Editing a minibinder against a Roseobacteraceae acyltransferase

The target was an acyltransferase from Roseobacteraceae, possibly a single domain of the full protein. The site lay at its N-terminal end, where loops alternate with short strands and hydrophobic side chains mix with small polar ones.

Target sequence: MTLGAGSQISPTTSFANPERITAGRGLHLGAESTLWAGPAFGAIHIGNDVLMGPSVLVTAANYRFNDGQPVTSQAMDEADVVIGDDVWLGARALVMPGVTIGDGAIIAAGAVVTKDIPAFAIAAGVPAKVVGERRLESA

Starting minibinder, 81 residues: LNAEITMSEELFNEFVARAFEIAAEPPESPELPEVELELKVRFLGGTPGNFRMQMKLSARQIAKLERLLEETAREAEAEQQ

All structures and binding effects described here were computed, and none was measured. Each variant was made from the best design so far and compared with it.

The first variant combined N13→Q, in the binder's first helix, with R52→Q, in its third strand. Neither old residue had contacts to report, since the starting design could not be placed reliably on the target. The prediction for the pair was improved binding, and both edits were kept. A well-defined complex emerged, with Q13 resting against the target's Q8 and hydrogen bonding to the backbone of I9. The binder's Q52 lay against the target's S14 and paired its backbone with T13 and F15, as neighboring strands do in a sheet. Glutamine's extra reach may have helped at position 13, but the edits were not separated.

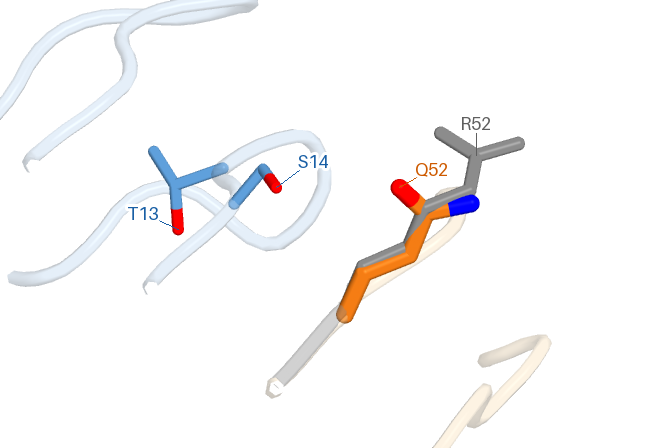
R52→Q beside the target's T13 and S14, with the old side chain gray, the new one orange and target residues blue. Dashes in these pictures mark polar contacts in a single prediction; only those that persist from model to model count as bonds in the text.

Next came M55→R, farther along the third strand, where methionine lay against the target's P18. With this edit made, binding was likely to be far poorer. The variant had no dependable position on the target. A proline ring offers a nonpolar surface, which probably suited methionine better than a charged arginine.

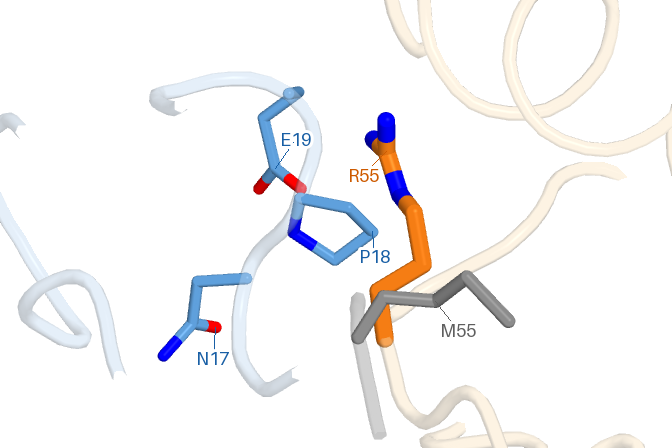
M55→R with the target's N17, P18 and E19.

M55→Y put an aromatic ring in place of the same methionine on the target's P18. When it was introduced, predicted binding was greatly weakened. Again no reliable complex formed. Tyrosine often stacks well on proline, so this spot may have needed a slim, flexible side chain as well as a nonpolar one.

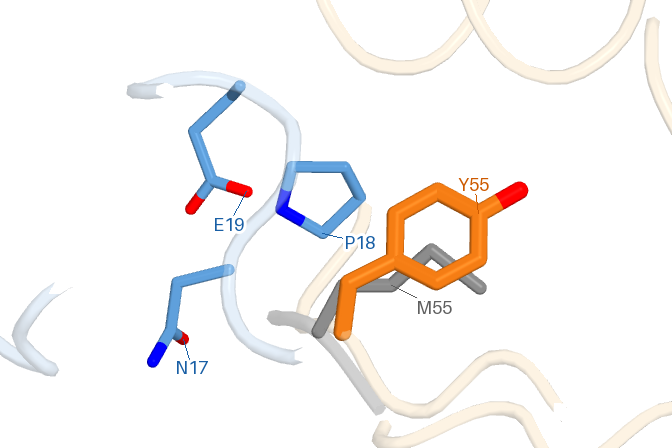
M55→Y with the target's N17, P18 and E19.

E21→D shortened a glutamate in the first helix that only grazed the target's M1. The computed verdict was much stronger binding, and the edit was carried forward. D21 hydrogen bonded to both the backbone and the side chain of the target's T2. The binder's F20 gave up a backbone hydrogen bond to the target's M1, while its Q13 settled against the target's I9 and its A23 against P18. Aspartate has the same charge as glutamate, so the gain probably came from geometry, with a shorter, less mobile side chain holding the carboxylate where the threonine could meet it.

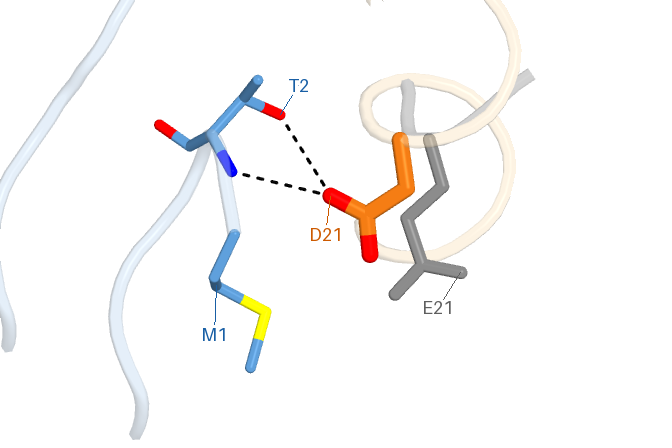
E21→D with the target's M1 and T2.

E9→K and F43→L were tried together. E9, in the first helix, had no lasting contact with the target, while F43, in the second strand, leaned on the target's P11. With both made, binding was expected to be better, and this became the best design so far. K9 formed a hydrogen bond to the target's Q8, and L43 kept the contact with P11. Lysine can donate a hydrogen bond to a glutamine amide, and leucine apparently sufficed to cover the proline, though neither edit could be credited alone.

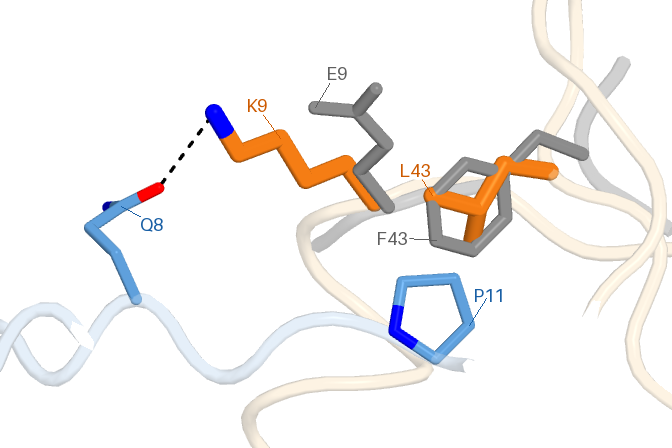
F43→L and E9→K with the target's Q8 and P11.

Another variant paired Q13→Y with Q54→W. Q13 touched the target's Q8 and I9 and bonded to the I9 backbone, while Q54, in the third strand, paired its backbone with the target's F15 and N17. Introducing these edits weakened predicted binding. W54 preserved the pairing and added contact with the target's S14 and A16. Y13 stayed against Q8 and I9 but made no hydrogen bond, and the binder's K9 lost its bond to Q8 too. The extra aromatic surface may not have repaid those polar losses.

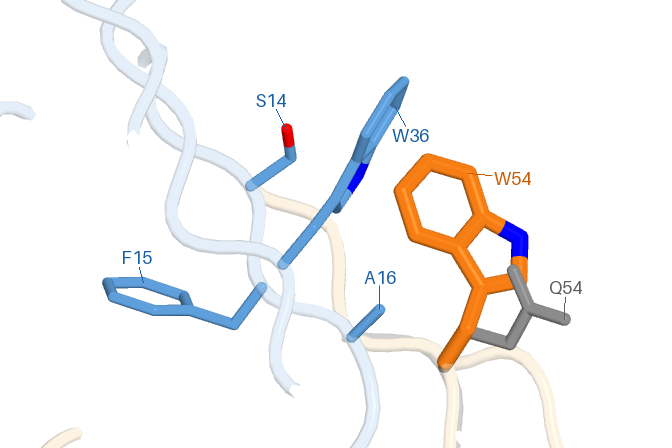
Q54→W with the target's S14, F15, A16 and W36.

F12→A was then combined with Q54→R. F12, in the first helix, covered the target's S10 and P11, and Q54 made the backbone pairing with the target's F15 and N17. The prediction was much weaker binding. No convincing docked arrangement remained. Removing the ring probably left a gap over the proline, although the new charge at position 54 could also have contributed.

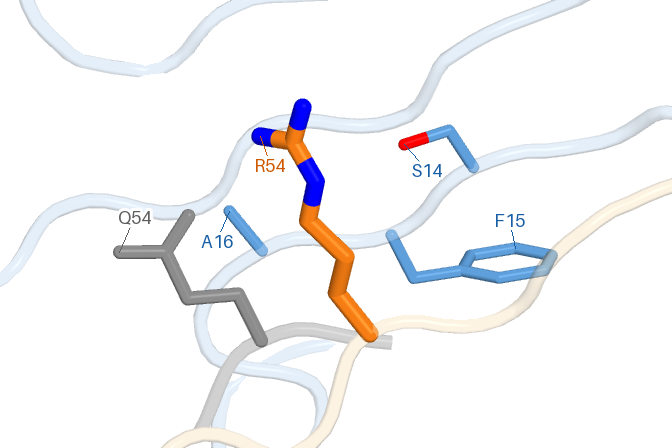
Q54→R, laid onto the earlier design's pose, with the target's S14, F15 and A16.

M53→I changed a third-strand methionine that sat against the target's F15 and P18. With isoleucine there, binding was likely to be far poorer. I53 still touched both residues, but the binder's F20 lost contact with the target's I21, and its A23 with P18. Isoleucine branches next to the backbone and reaches less far than methionine, which may have upset the fit of the neighboring helix. Similar hydrophobicity did not make the two interchangeable.

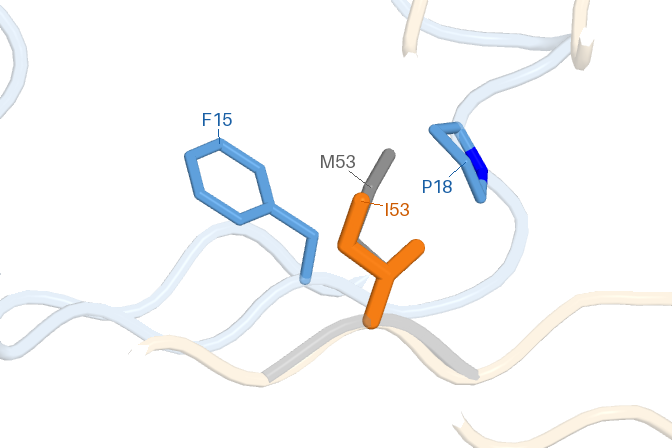
M53→I with the target's F15 and P18.

F51→M and Q52→R altered adjacent residues of the third strand. F51 lay on the target's F15 and made a backbone bond to P11, while Q52 touched the target's S14 and paired with T13 and F15. When the two were introduced, computed binding was essentially unchanged, and they were not adopted. The backbone bonds survived, and M51 still met F15. The binder's N50 gained a hydrogen bond with the target's T12, while the binder's contacts from R52 to S14, K9 to Q8 and M53 to P18 were absent. Both positions probably contributed largely through their backbones. The tolerated return of arginine also hinted that N13→Q had mattered more in the first variant.

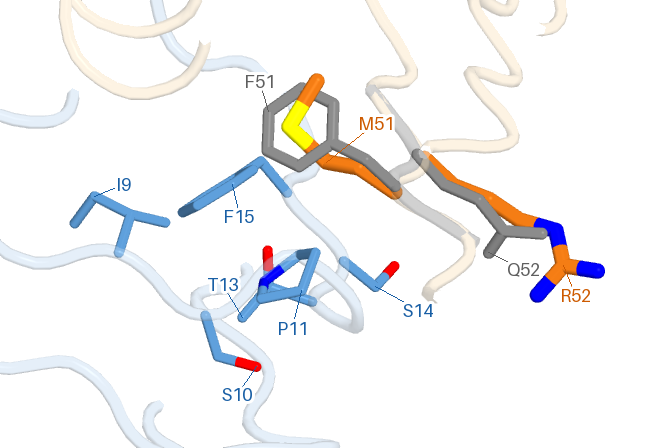
F51→M and Q52→R with the target's I9, S10, P11, T13, S14 and F15.

F51→M was also tried with L43→I, replacing the ring on the target's F15 and the leucine on its P11. The predicted effect was little or no change, so the best design so far stood. I43 and M51 maintained their predecessors' contacts. The binder's N50 again bonded to the target's T12, while its Q52 and M53 slipped off the target's S14 and P18, respectively. Positions 43 and 51 seemed to accept more than one hydrophobic shape.

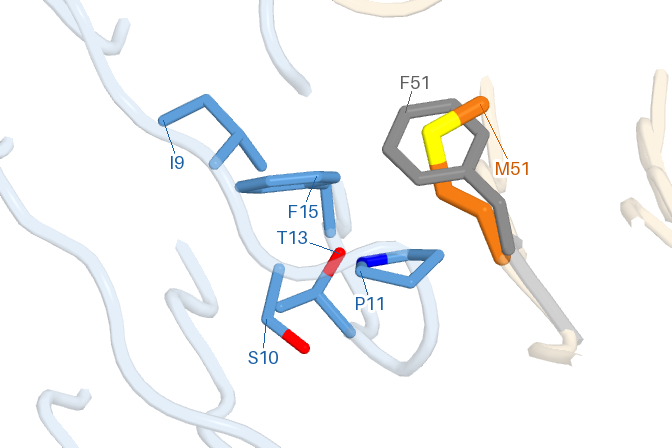
F51→M with the target's I9, S10, P11, T13 and F15.

F20→I and A24→W both fell in the first helix. F20 nestled among the target's T2, L3, F15, P18 and I21, whereas A24 only brushed the target's T2 and E19. With these edits, binding was expected to be far poorer. The binder could no longer be placed with confidence. Isoleucine may have underfilled the hydrophobic patch, tryptophan may have crowded its rim, or both.

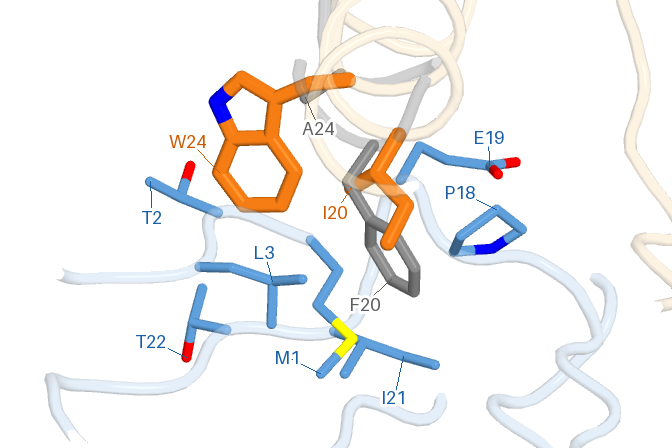
F20→I and A24→W with the target's M1, T2, L3, P18, E19, I21 and T22.

F12→I came with G49→P. F12 rested on the target's S10 and P11, and G49, in the third strand, was just within reach of the target's P11 and T12. Introducing them sharply weakened predicted binding. The modelling found no settled complex. Isoleucine lacks phenylalanine's flat face, and proline restricts a backbone that glycine leaves free, so either could have been responsible.

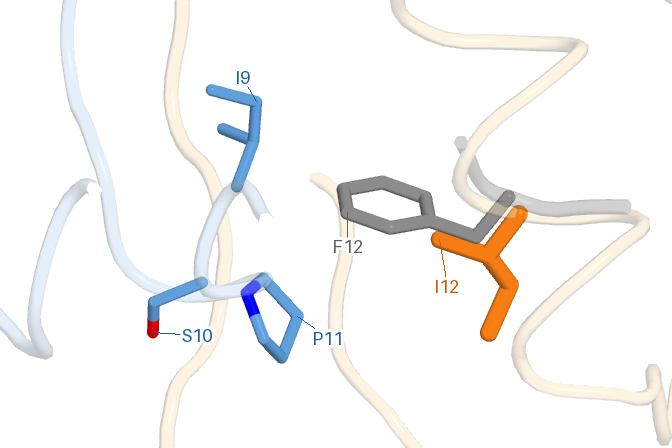
F12→I, laid onto the earlier design's pose, with the target's I9, S10 and P11.

Q54→N shortened the glutamine whose backbone paired with the target's F15 and N17. Binding was predicted to stay about the same, and glutamine was retained. N54 made the same backbone bonds, suggesting that the exact length of a neutral amide mattered little here.

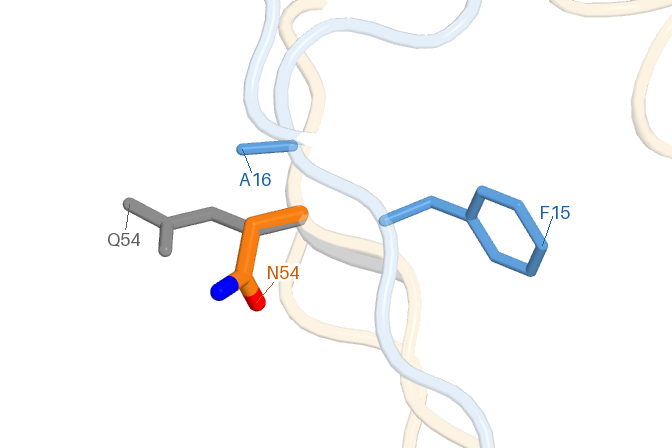
Q54→N with the target's F15 and A16.

F20→L, on its own, replaced the ring lying among the target's T2, L3, F15, P18 and I21. With this edit made, binding was likely to be much poorer. L20 kept L3, F15 and P18 and picked up the target's M1, but it missed T2 and I21, and the binder's A23 came away from P18. The patch appeared to need phenylalanine's breadth, which also fitted the earlier result with isoleucine.

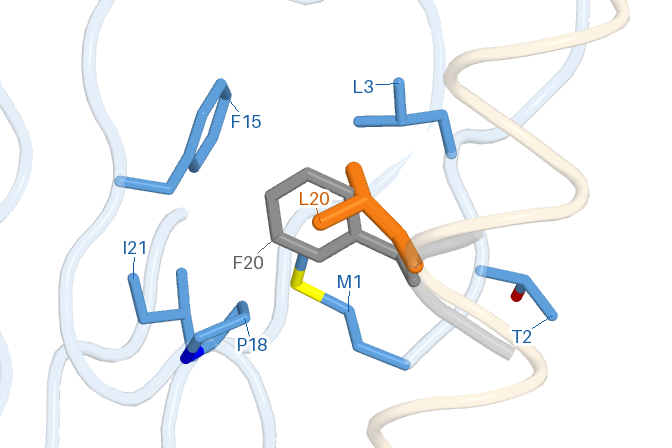
F20→L with the target's M1, T2, L3, F15, P18 and I21.

K9→N was paired with A24→K. K9 hydrogen bonded to the target's Q8, and A24 made only glancing contact with the target's T2 and E19. When both were introduced, modelled binding was weakened. Yet N9 kept the bond to Q8, and K24 pressed against T2 and E19 while bonding to the target's backbone at E19 and I21. These contacts did not explain the decline, a reminder that a busier interface need not be a better one.

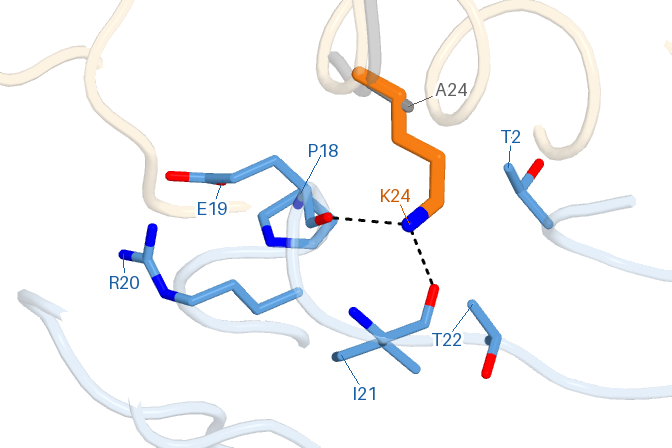
A24→K with the target's T2, P18, E19, R20, I21 and T22.

N50→Q and M55→Q placed glutamines toward either end of the third strand. N50 had a backbone bond to the target's P11, and M55 lay on the target's P18. The computed result was far weaker binding. Q50 bonded to the target's T12 and T13 instead, and Q55 touched P18 and E19. The binder's F20, A23 and M53 lost contact with the target's I21, P18 and F15, respectively. A polar residue at 55 may have loosened this hydrophobic cluster, in keeping with the other replacements there, but the altered bonding at 50 could share the blame.

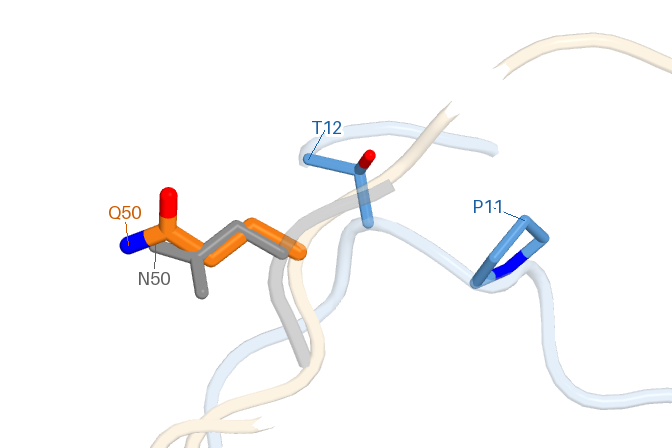
N50→Q with the target's P11 and T12.

F12→M and Q13→R changed neighbors in the first helix. F12 covered the target's S10 and P11, and Q13 lay along the target's Q8 and I9, bonded to the I9 backbone. With both made, binding was expected to be far poorer. The variant had no trustworthy placement. Every replacement of F12 had now ended this way, which pointed to a need for the ring, although each had come with a second edit.

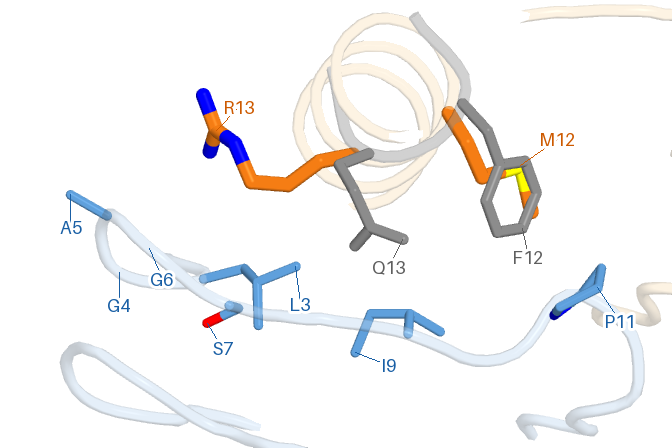
Q13→R and F12→M with the target's L3, G4, A5, G6, S7, I9 and P11.

Q54→E swapped amide for acid on the residue paired with the target's F15 and N17. Its introduction greatly weakened predicted binding. E54 kept the backbone bonds and touched the target's A16, while the binder's Q13 lost its packing against the target's I9. Since glutamate is nearly glutamine's shape and asparagine had been tolerated, the negative charge was the likely cause, though the contacts did not reveal how.

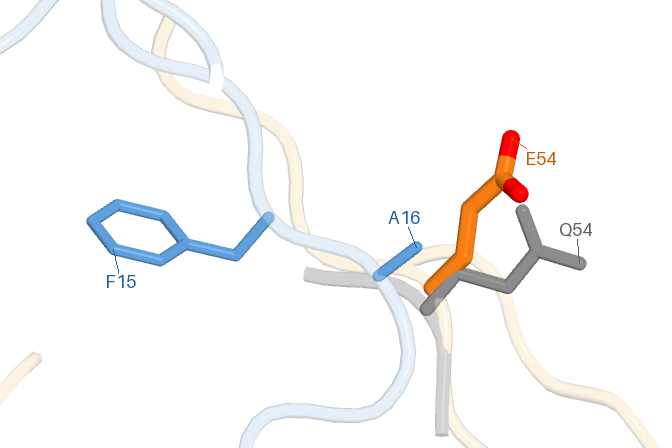
Q54→E with the target's F15 and A16.

A23→F was combined with L43→I. A23, in the first helix, sat against the target's P18, and L43 against the target's P11. The prediction was a large loss of binding. No reliable complex was obtained. Because I43 had been tolerated in an earlier pair, the likelier cause was phenylalanine crowding a space suited to alanine.

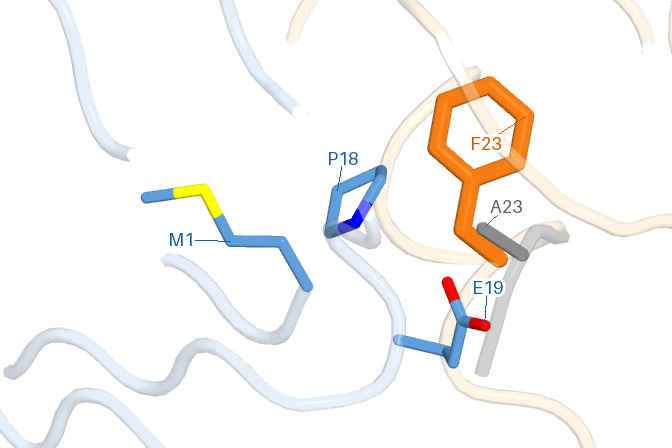
A23→F with the target's M1, P18 and E19.

The best design overall carried E9→K, N13→Q, E21→D, F43→L and R52→Q. It had a confidently modelled interface and was predicted to bind far better than the start.

Final sequence: LNAEITMSKELFQEFVARAFDIAAEPPESPELPEVELELKVRLLGGTPGNFQMQMKLSARQIAKLERLLEETAREAEAEQQ

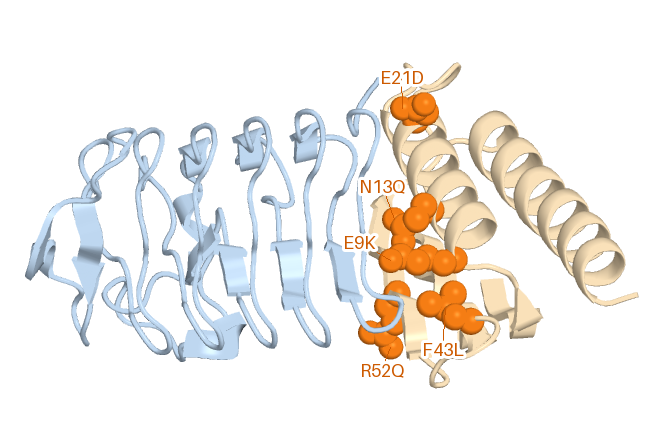
The final complex, with the target pale blue, the binder pale orange and side chains that differ from the start as orange spheres.

For this target, the predictions favored a binder strand, residues 50 to 54, paired backbone to backbone with the target between P11 and N17, with a helix packed alongside. Around the target's F15 and P18, they favored the binder's broad aromatic F20, flexible M53 and M55, and probably a small A23. The target's P11 was covered by the binder's F12, V41 and L43, and its I9 by the binder's V16. Hydrogen bonds secured the edges, most clearly from the binder's short, acidic D21 to the target's T2, and also from its Q13 to the target's I9 backbone and its K9 to the target's Q8.

The predictions left some freedom at binder positions 43 and 51 among hydrophobic residues, at 52 between glutamine and arginine, and at 54 between neutral amides. They argued against shrinking F20, branching at 53, arginine or tyrosine at 55, and a negative charge at 54. Less certainly, since the evidence came from paired edits, they also discouraged replacing F12 or Q13 and adding bulk at 23 or 24.